The starting design was a 78-residue helical minibinder set against a bacterial cupin domain-containing protein.

Target sequence: MRDNNSKRAAPAVTAKSLETTYVHLRNNQSAADIEVTPTFWQELGAGKRPELDEGRTLMQFDFTEDWATWERHPAGDEVVVLLSGKADLILEVDGREQRVTLQKPGEFVSVPKGVWHTARTSTPCSMLFVTPGAGTENRPR

Starting sequence: GEEEKEALRKELRRFMGLFLAFAKGLASNENAPKEQLEYAIEKIEGVLELMEEAGDEKDNKYKYAVAMVARMKELLAR

Computed backbone of the complex, before any changes:
């Protein structure tokens, strides 16, 4: 569980990168690091991470292509923040597509609970996600 | 019985949804780490097989996962 090799009574707080480590934001307002390793994938596949169905998870993803699917999150709102590059977020609201262009680092969309959304990227981009865990749904483009 | 099968279908759908949430970026990133692609493909295919055994191939999560695995395999082959 520790990501430091310290022998002190309490581990030092260290900087980490979202390139290798996500953060699970629990409903009790605590946070836990998720090291994204082969072990993480093995534990997820073995059903050993059921706690991730609750709360929200802070993640970074890099994209070089349009998203493969549409998504929606029945459990709550998702925040999507542009970190680099440019992308259009496409939301399906009342049967109509709404396009929101993100082109400056720090711009974001709060995607409402249950709203289908996807992204179109013509250039490489990186995004930060704060995503509810339970019940994520997908559909093909 | 059919009650046990439906309970299994619901559990498999929940489990697949969690996988797809964490695998989102792998399918849309030409530079996705190959080792992560391999692990995600292996585990999602395992759940797909269980969904097939439970008779749940018409579920939208099954269809999404099939497409996502196909894309990830394409990326892995590059």
């Amino acid at each position: 569980m520790r990501d430091n090799n310290s022998k002190r009574a309490a581990p030092a707080v260290t900087a980490k990168s979202l390139e290798t480590t996500y953060v699970h934001l629990r409903n009790n307002q605590s946070a836990a690091d998720i090291e994204v390793t082969p072990t993480f994938w093995q534990e997820l596949g073995a059903g050993k991470r059921p706690e991730l169905d609750e709360g929200r998870t802070l993640m970074q993803f890099d994209f070089t292509e349009d998203w493969a699917t549409w998504e929606r999150h029945p459990a709550g709102d998702e925040v999507v923040v542009l970190l680099s590059g440019k992308a259009d977020l496409i939301l399906e609201v009342d049967g109509r597509e709404q396009r929101v262009t993100l082109q400056k680092p720090g711009e974001f969309v709060s995607v409402p609970k249950g709203v289908w959304h996807t992204a179109r990227t013509s250039t490489p981009c990186s995004m930060l996600f704060v995503t509810p865990g339970a019940g994520t749904e997908n559909r093909p483009r | 019985g059919e009650e046990e099968k439906e309970a299994l279908r619901k559990e498999l759908r929940r489990f697949m949804g969690l996988f797809l949430a964490f695998a989102k970026g792998l399918a849309s990133n030409e530079n996705a780490p190959k080792e992560q692609l391999e692990y995600a493909i292996e585990k999602i295919e395992g759940v797909l097989e269980l969904m097939e055994e439970a008779g749940d191939e018409k579920d939208n999560k099954y269809k999404y996962a099939v497409a996502m695995v196909a894309r990830m395999k394409e990326l892995l082959a590059r």

All structures and binding outcomes here were computed, not measured.

Helix 1 made most of the contacts. Its Leu18, Phe19 and Phe22 covered a hydrophobic target patch that included Trp41, Leu44 and Leu52. Binder Arg14 paired with target Asp53, binder Lys24 paired with target Glu71 and Glu78, and binder Ser28 hydrogen-bonded to the backbone of the target's Thr64–Asp66 loop. Helix 2 leaned on target Trp41. From helix 3, Tyr64 lay along target Asn138–Pro140, and Arg71 formed a salt bridge with target Glu65.

## Candidate 1: Y64H and R71L

When Y64H and R71L were modeled, the complex was greatly destabilized. In helix 3, histidine shrank the ring lying against target Asn138–Pro140, and leucine removed the charge facing target Glu65. No reliable pose emerged, and the two effects could not be separated.

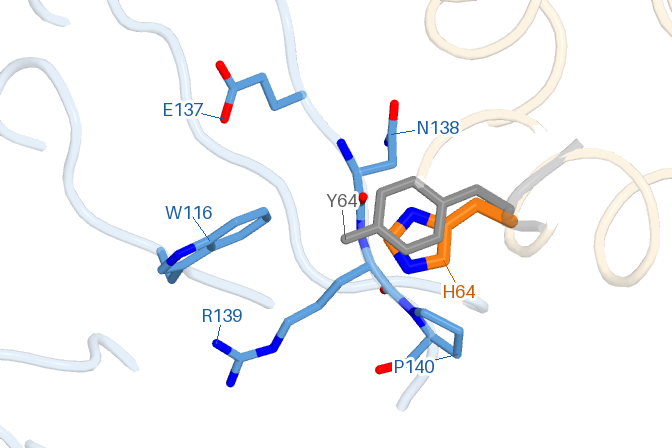
Y64H overlaid on the earlier pose near target Asn138–Pro140, with the old side chain gray, the new one orange and target residues blue. Throughout, dashed lines are the polar contacts of just the one model drawn; only those that persist from model to model count as bonds in the text.

## Candidate 2: G25A and E30G

The predicted effect of G25A with E30G was to weaken binding sharply. Binder Gly25 had grazed target Phe61–Phe63, while the backbone of binder Glu30 hydrogen-bonded to target Thr64. An added methyl might have crowded the strand, or glycine loosened the binder's loop, but the placement was too uncertain to tell.

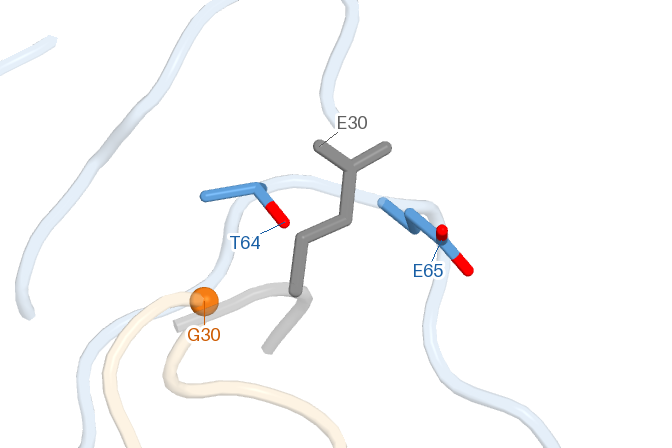
E30G overlaid on the earlier pose, beside target Thr64 and Glu65.

## Candidate 3: G17I and R71Q

G17I and R71Q left the modeled hold on the target far looser than the baseline's, with no dependable pose. Gly17 in helix 1 had lacked a steady partner, and isoleucine added bulk there. Neutral glutamine could not preserve the salt bridge to target Glu65. Either could have contributed.

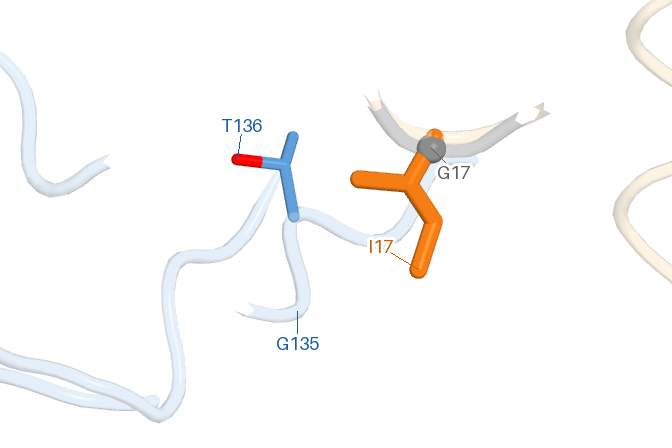
G17I overlaid on the earlier pose, near target Gly135 and Thr136.

## Candidate 4: R71Y

The predicted affinity of R71Y came out far behind the baseline. This substitution alone left the binder without a settled position. Leucine, glutamine and tyrosine all lack arginine's positive charge, suggesting that the pairing with target Glu65 helped anchor helix 3.

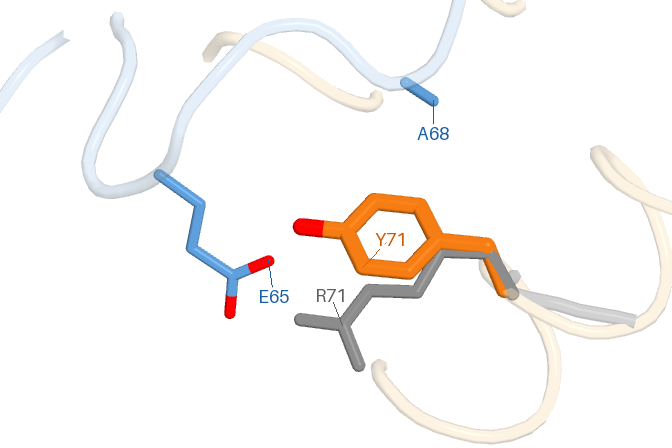
R71Y overlaid on the earlier pose, near target Glu65 and Ala68.

## Candidate 5: E30P

When E30P was modeled, the complex was destabilized. Proline removed a negative charge near target Glu65, but it also restricts the backbone and lacks an amide hydrogen. It may have disturbed the binder loop's hydrogen bond to target Thr64, though no trustworthy pose confirmed this.

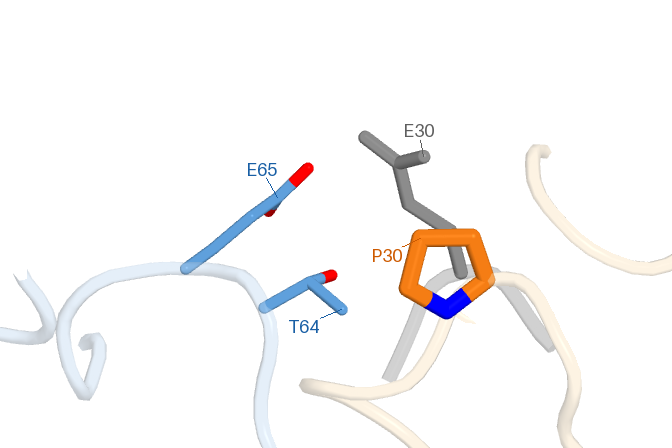
E30P beside target Thr64 and Glu65.

## Candidate 6: F19L and F22M

Together, F19L and F22M left predicted binding about as it was. Binder Leu19 kept the phenylalanine's partners, while Met22 stayed on the hydrophobic patch but lost target Leu52 and Thr57. Binder Ala23 and Gln36 gained contacts with target Trp41, perhaps compensating. The pair was not kept.

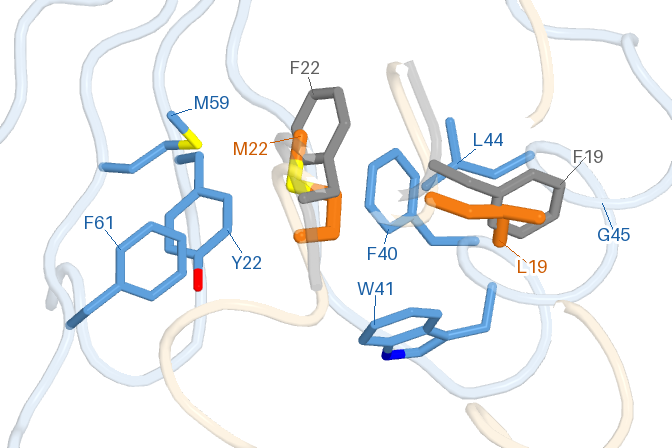
F22M and F19L among target Tyr22, Phe40, Trp41, Leu44 and Met59.

## Candidate 7: L18V

L18V made the computed hold much looser, and the binder could not be placed reliably. Its Leu18 had rested against target Leu44 and Leu52. Valine is shorter and less suited to helices, so hydrophobicity alone was probably insufficient here.

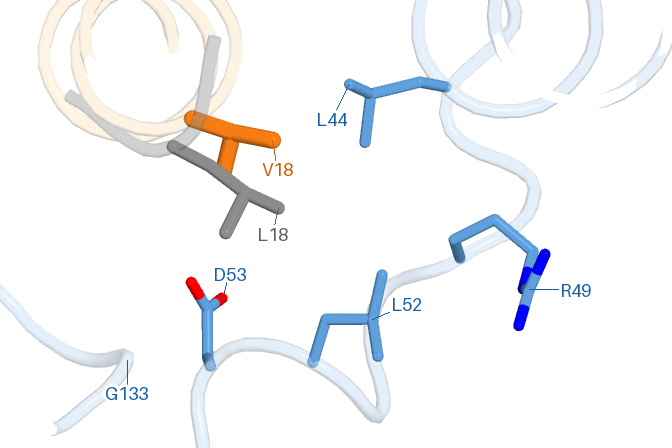
L18V overlaid on the earlier pose, near target Leu44 and Leu52.

## Candidate 8: F15R and A21M

The predicted affinity of the F15R and A21M variant came out far ahead, and it became the baseline. Binder Phe15 had touched target Gly47; arginine kept that contact, added Ala46 and hydrogen-bonded to the Gly45 backbone. Binder Ala21 had scarcely reached the target, whereas methionine extended to its Met59, His73, Thr131, Gly133 and Thr136.

Filling that space and adding a polar bond may both have helped, but neither substitution was tested alone. The gain came despite binder Lys61 losing its hydrogen bond to target Thr136.

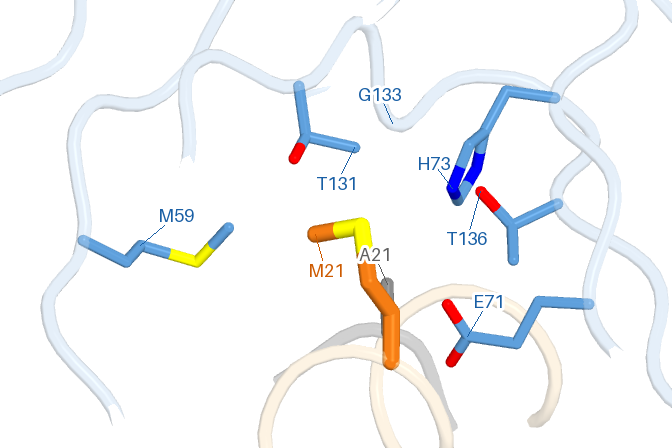
A21M among target Met59, His73, Thr131, Gly133 and Thr136.

## Candidate 9: R14L and A40G

With R14L and A40G modeled, the complex was less stable than the new baseline. Binder Leu14 touched target Pro50 and Asp53 but could form no salt bridge. In helix 2, glycine gave up alanine's contact with target Trp41. Either loss could have mattered.

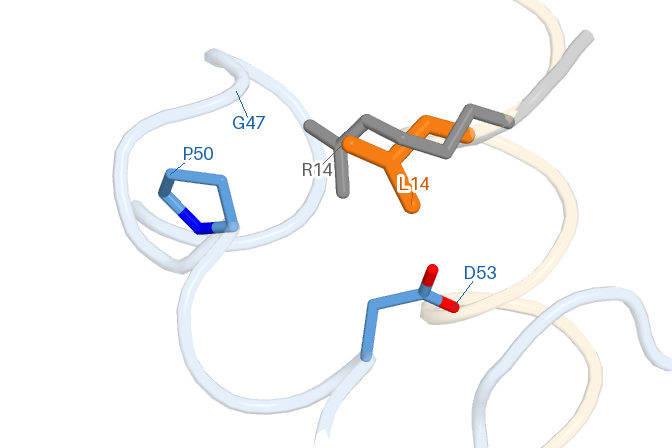
R14L near target Gly47, Pro50 and Asp53.

## Candidate 10: Y64V

Y64V strengthened predicted binding and was carried forward. Valine gave up a hydrogen bond to the backbone of target Asn138, but stayed against Asn138–Pro140 and also met target Thr69. A compact side chain seemed to fit this surface better than the large ring.

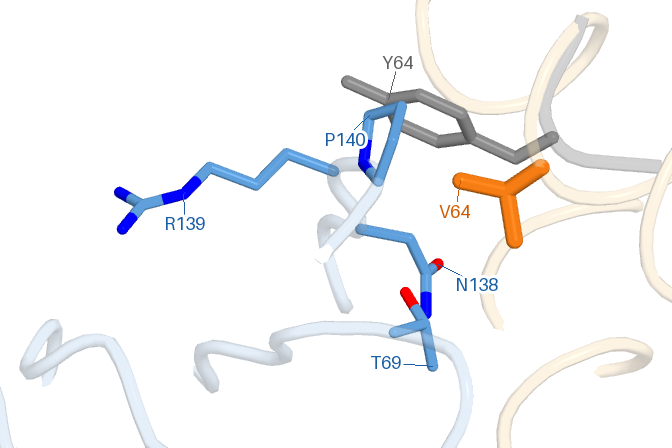
Y64V beside target Thr69 and Asn138–Pro140.

## Candidate 11: Y39F

Y39F left the modeled hold essentially unchanged and was not adopted. Without its hydroxyl, this helix 2 ring still met target Pro38 but no longer Trp41, suggesting that the lost contact contributed little.

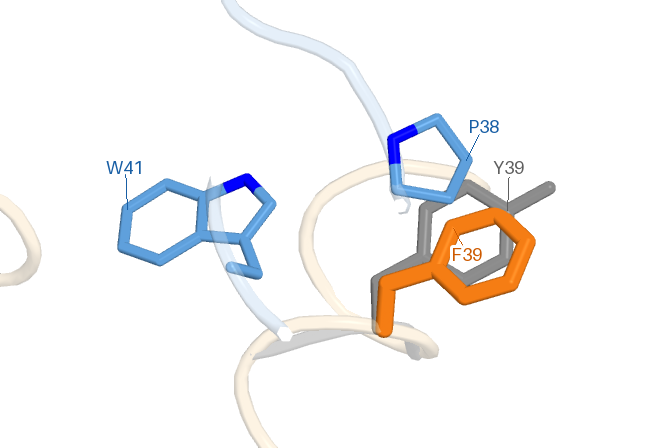
Y39F beside target Pro38 and Trp41.

## Candidate 12: F19L

The computed affinity of F19L came out ahead, and it joined the baseline. Leucine touched the same target residues as phenylalanine: Trp41, Leu44 and Gly45. Farther along helix 1, Ser28 gained contact with target Glu65 and a hydrogen bond to the Asp66 backbone, so the smaller residue may have let the helix seat better. Candidate 6 had paired this substitution with F22M on an older baseline, which might explain its different result.

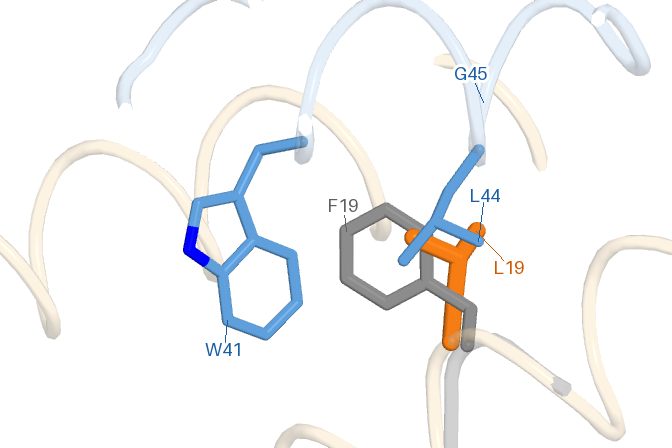
F19L against target Trp41, Leu44 and Gly45.

## Candidate 13: V64A

When V64A was modeled, the complex was about equally stable. Alanine retained target Thr69, Asn138 and Arg139 but lost Pro140, which binder Lys63 picked up. A small side chain appeared sufficient, although valine stayed in the baseline.

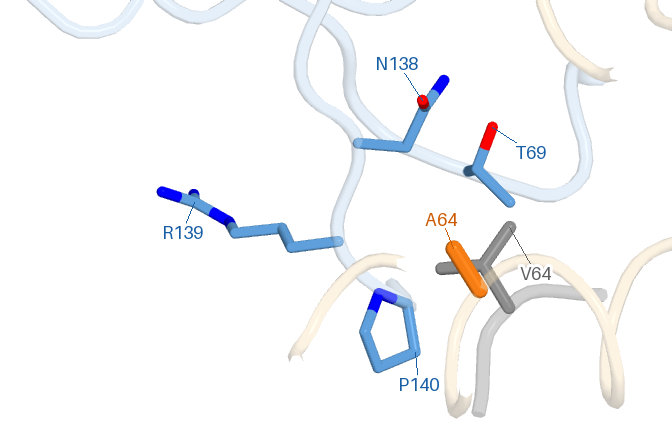
V64A near target Thr69 and Asn138–Pro140.

## Candidate 14: R14P

R14P had little effect on predicted binding and was not kept. The salt bridge to target Asp53 disappeared, while binder Arg15 gained packing against target Gly45. That bridge appeared dispensable here, though the contacts did not explain why a helix tolerated proline.

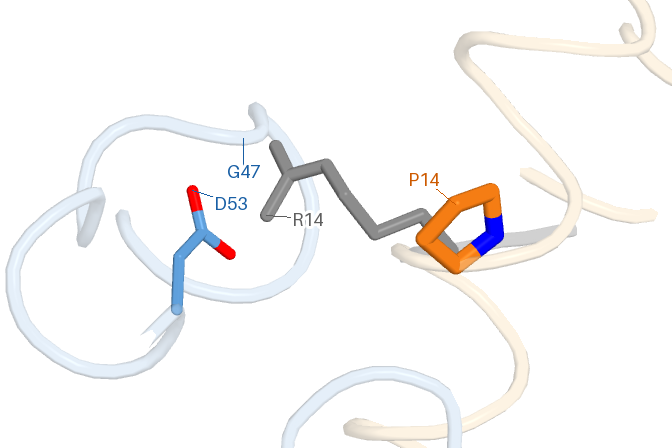
R14P near target Gly47 and Asp53.

## Candidate 15: A27G

A27G left the computed hold about where it was. Both residues at this helix 1 position only brushed target Glu65, so the methyl probably added little. Alanine was retained.

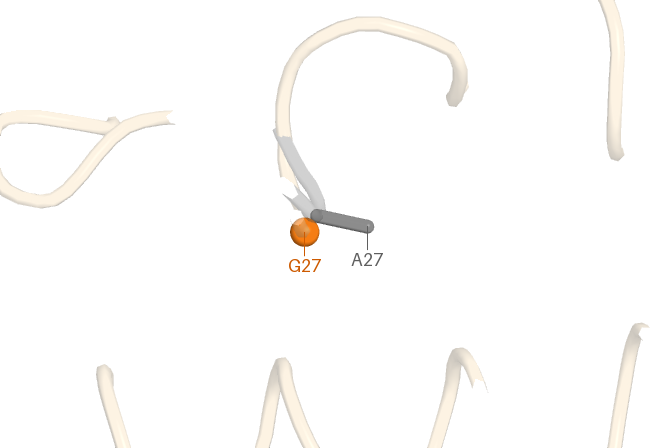
A27G, with no target residue close enough to draw.

## Candidate 16: L19R

The predicted affinity of L19R fell far behind the baseline. Arginine hydrogen-bonded to the backbone of target Leu44 and Gly45 but gave up leucine's packing against Trp41 and Leu44. Binder Arg15 also lost target Ala46 and Gly47, and binder Leu26 lost target Trp41. The new bonds apparently could not repay putting a charge on this hydrophobic patch.

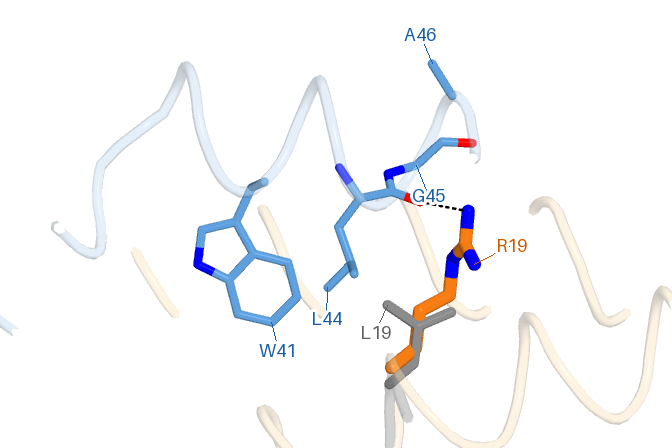
L19R near target Trp41, Leu44, Gly45 and Ala46.

## Candidate 17: Q36E and N60L

When Q36E and N60L were modeled, the stability of the complex was largely unaffected, and neither was kept. In helix 2, Glu36 preserved the hydrogen bond to target Trp41 but lost the one to Val36. In helix 3, Leu60 only skimmed target Arg139, where asparagine had packed. A salt bridge gained between binder Lys24 and target Glu78 may have offset these losses.

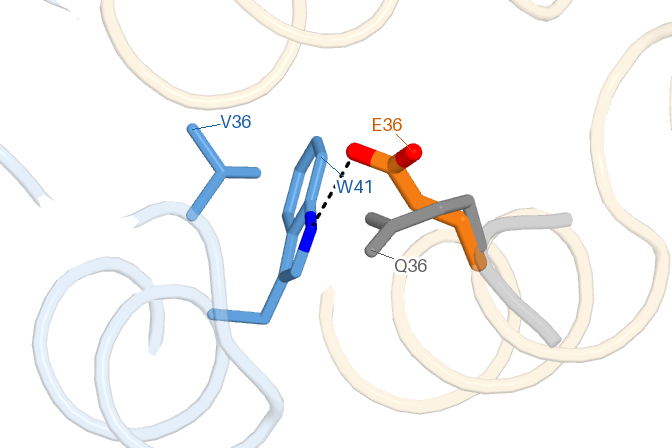
Q36E beside target Val36 and Trp41.

## Candidate 18: A40L and N60L

The predicted effect of A40L with N60L was to weaken binding. Binder Leu40 still touched target Trp41, and binder Leu60 met target Arg139 and Pro140. In helix 1, however, Leu18 lost target Leu52, and Leu19 lost target Trp41 and Gly45. Bulk at position 40 may have displaced that helix, but A40L was never tested alone.

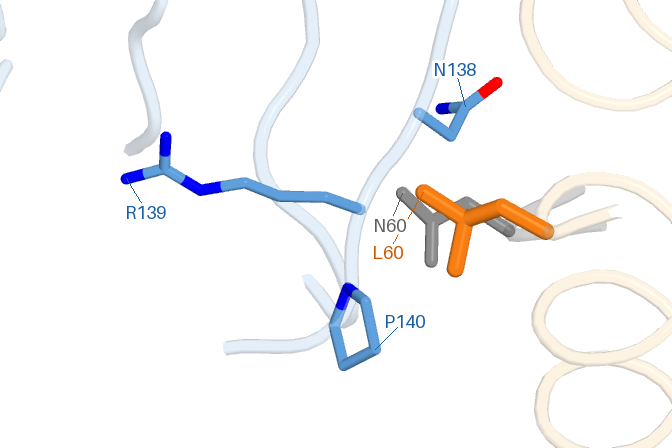
N60L near target Asn138, Arg139 and Pro140.

## Final design

Candidate 12 was the best overall. It carried F15R, F19L, A21M and Y64V, had a confidently modeled interface, and was predicted to bind far better than the start.

Final sequence: GEEEKEALRKELRRRMGLLLMFAKGLASNENAPKEQLEYAIEKIEGVLELMEEAGDEKDNKYKVAVAMVARMKELLAR

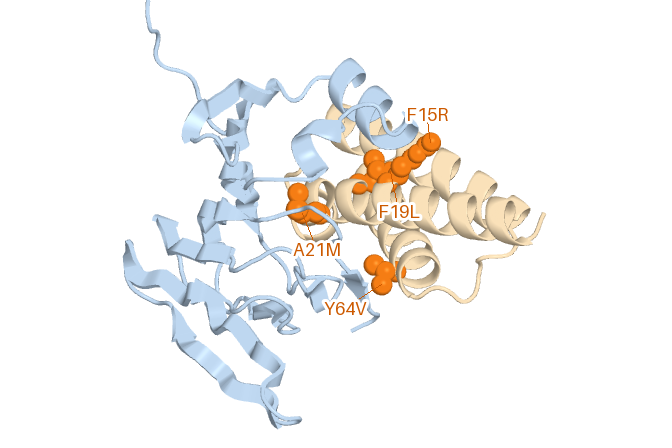
The final complex, with the target pale blue, the binder pale orange and side chains differing from the start as orange spheres.

## What the predictions favored

The predictions favored a hydrophobic face on helix 1, with Leu18, Leu19 and Phe22 covering the patch around target Trp41, Leu44 and Leu52. They also favored, as a pair, binder Met21 reaching toward target Met59 and Thr131 and binder Arg15 bonding to the target backbone. Helix 3 did best with a small nonpolar residue at 64 and arginine at 71, opposite target Glu65. Binder Lys24 and Ser28 supplied polar contacts but were never varied.

The models disfavored valine at binder position 18, arginine at 19, proline at 30 and loss of the charge at 71. Replacing binder Gly17, Gly25 or Ala40 also fared poorly, but was tried only alongside other substitutions. Positions 14, 27 and 39 each tolerated the single substitution tested there.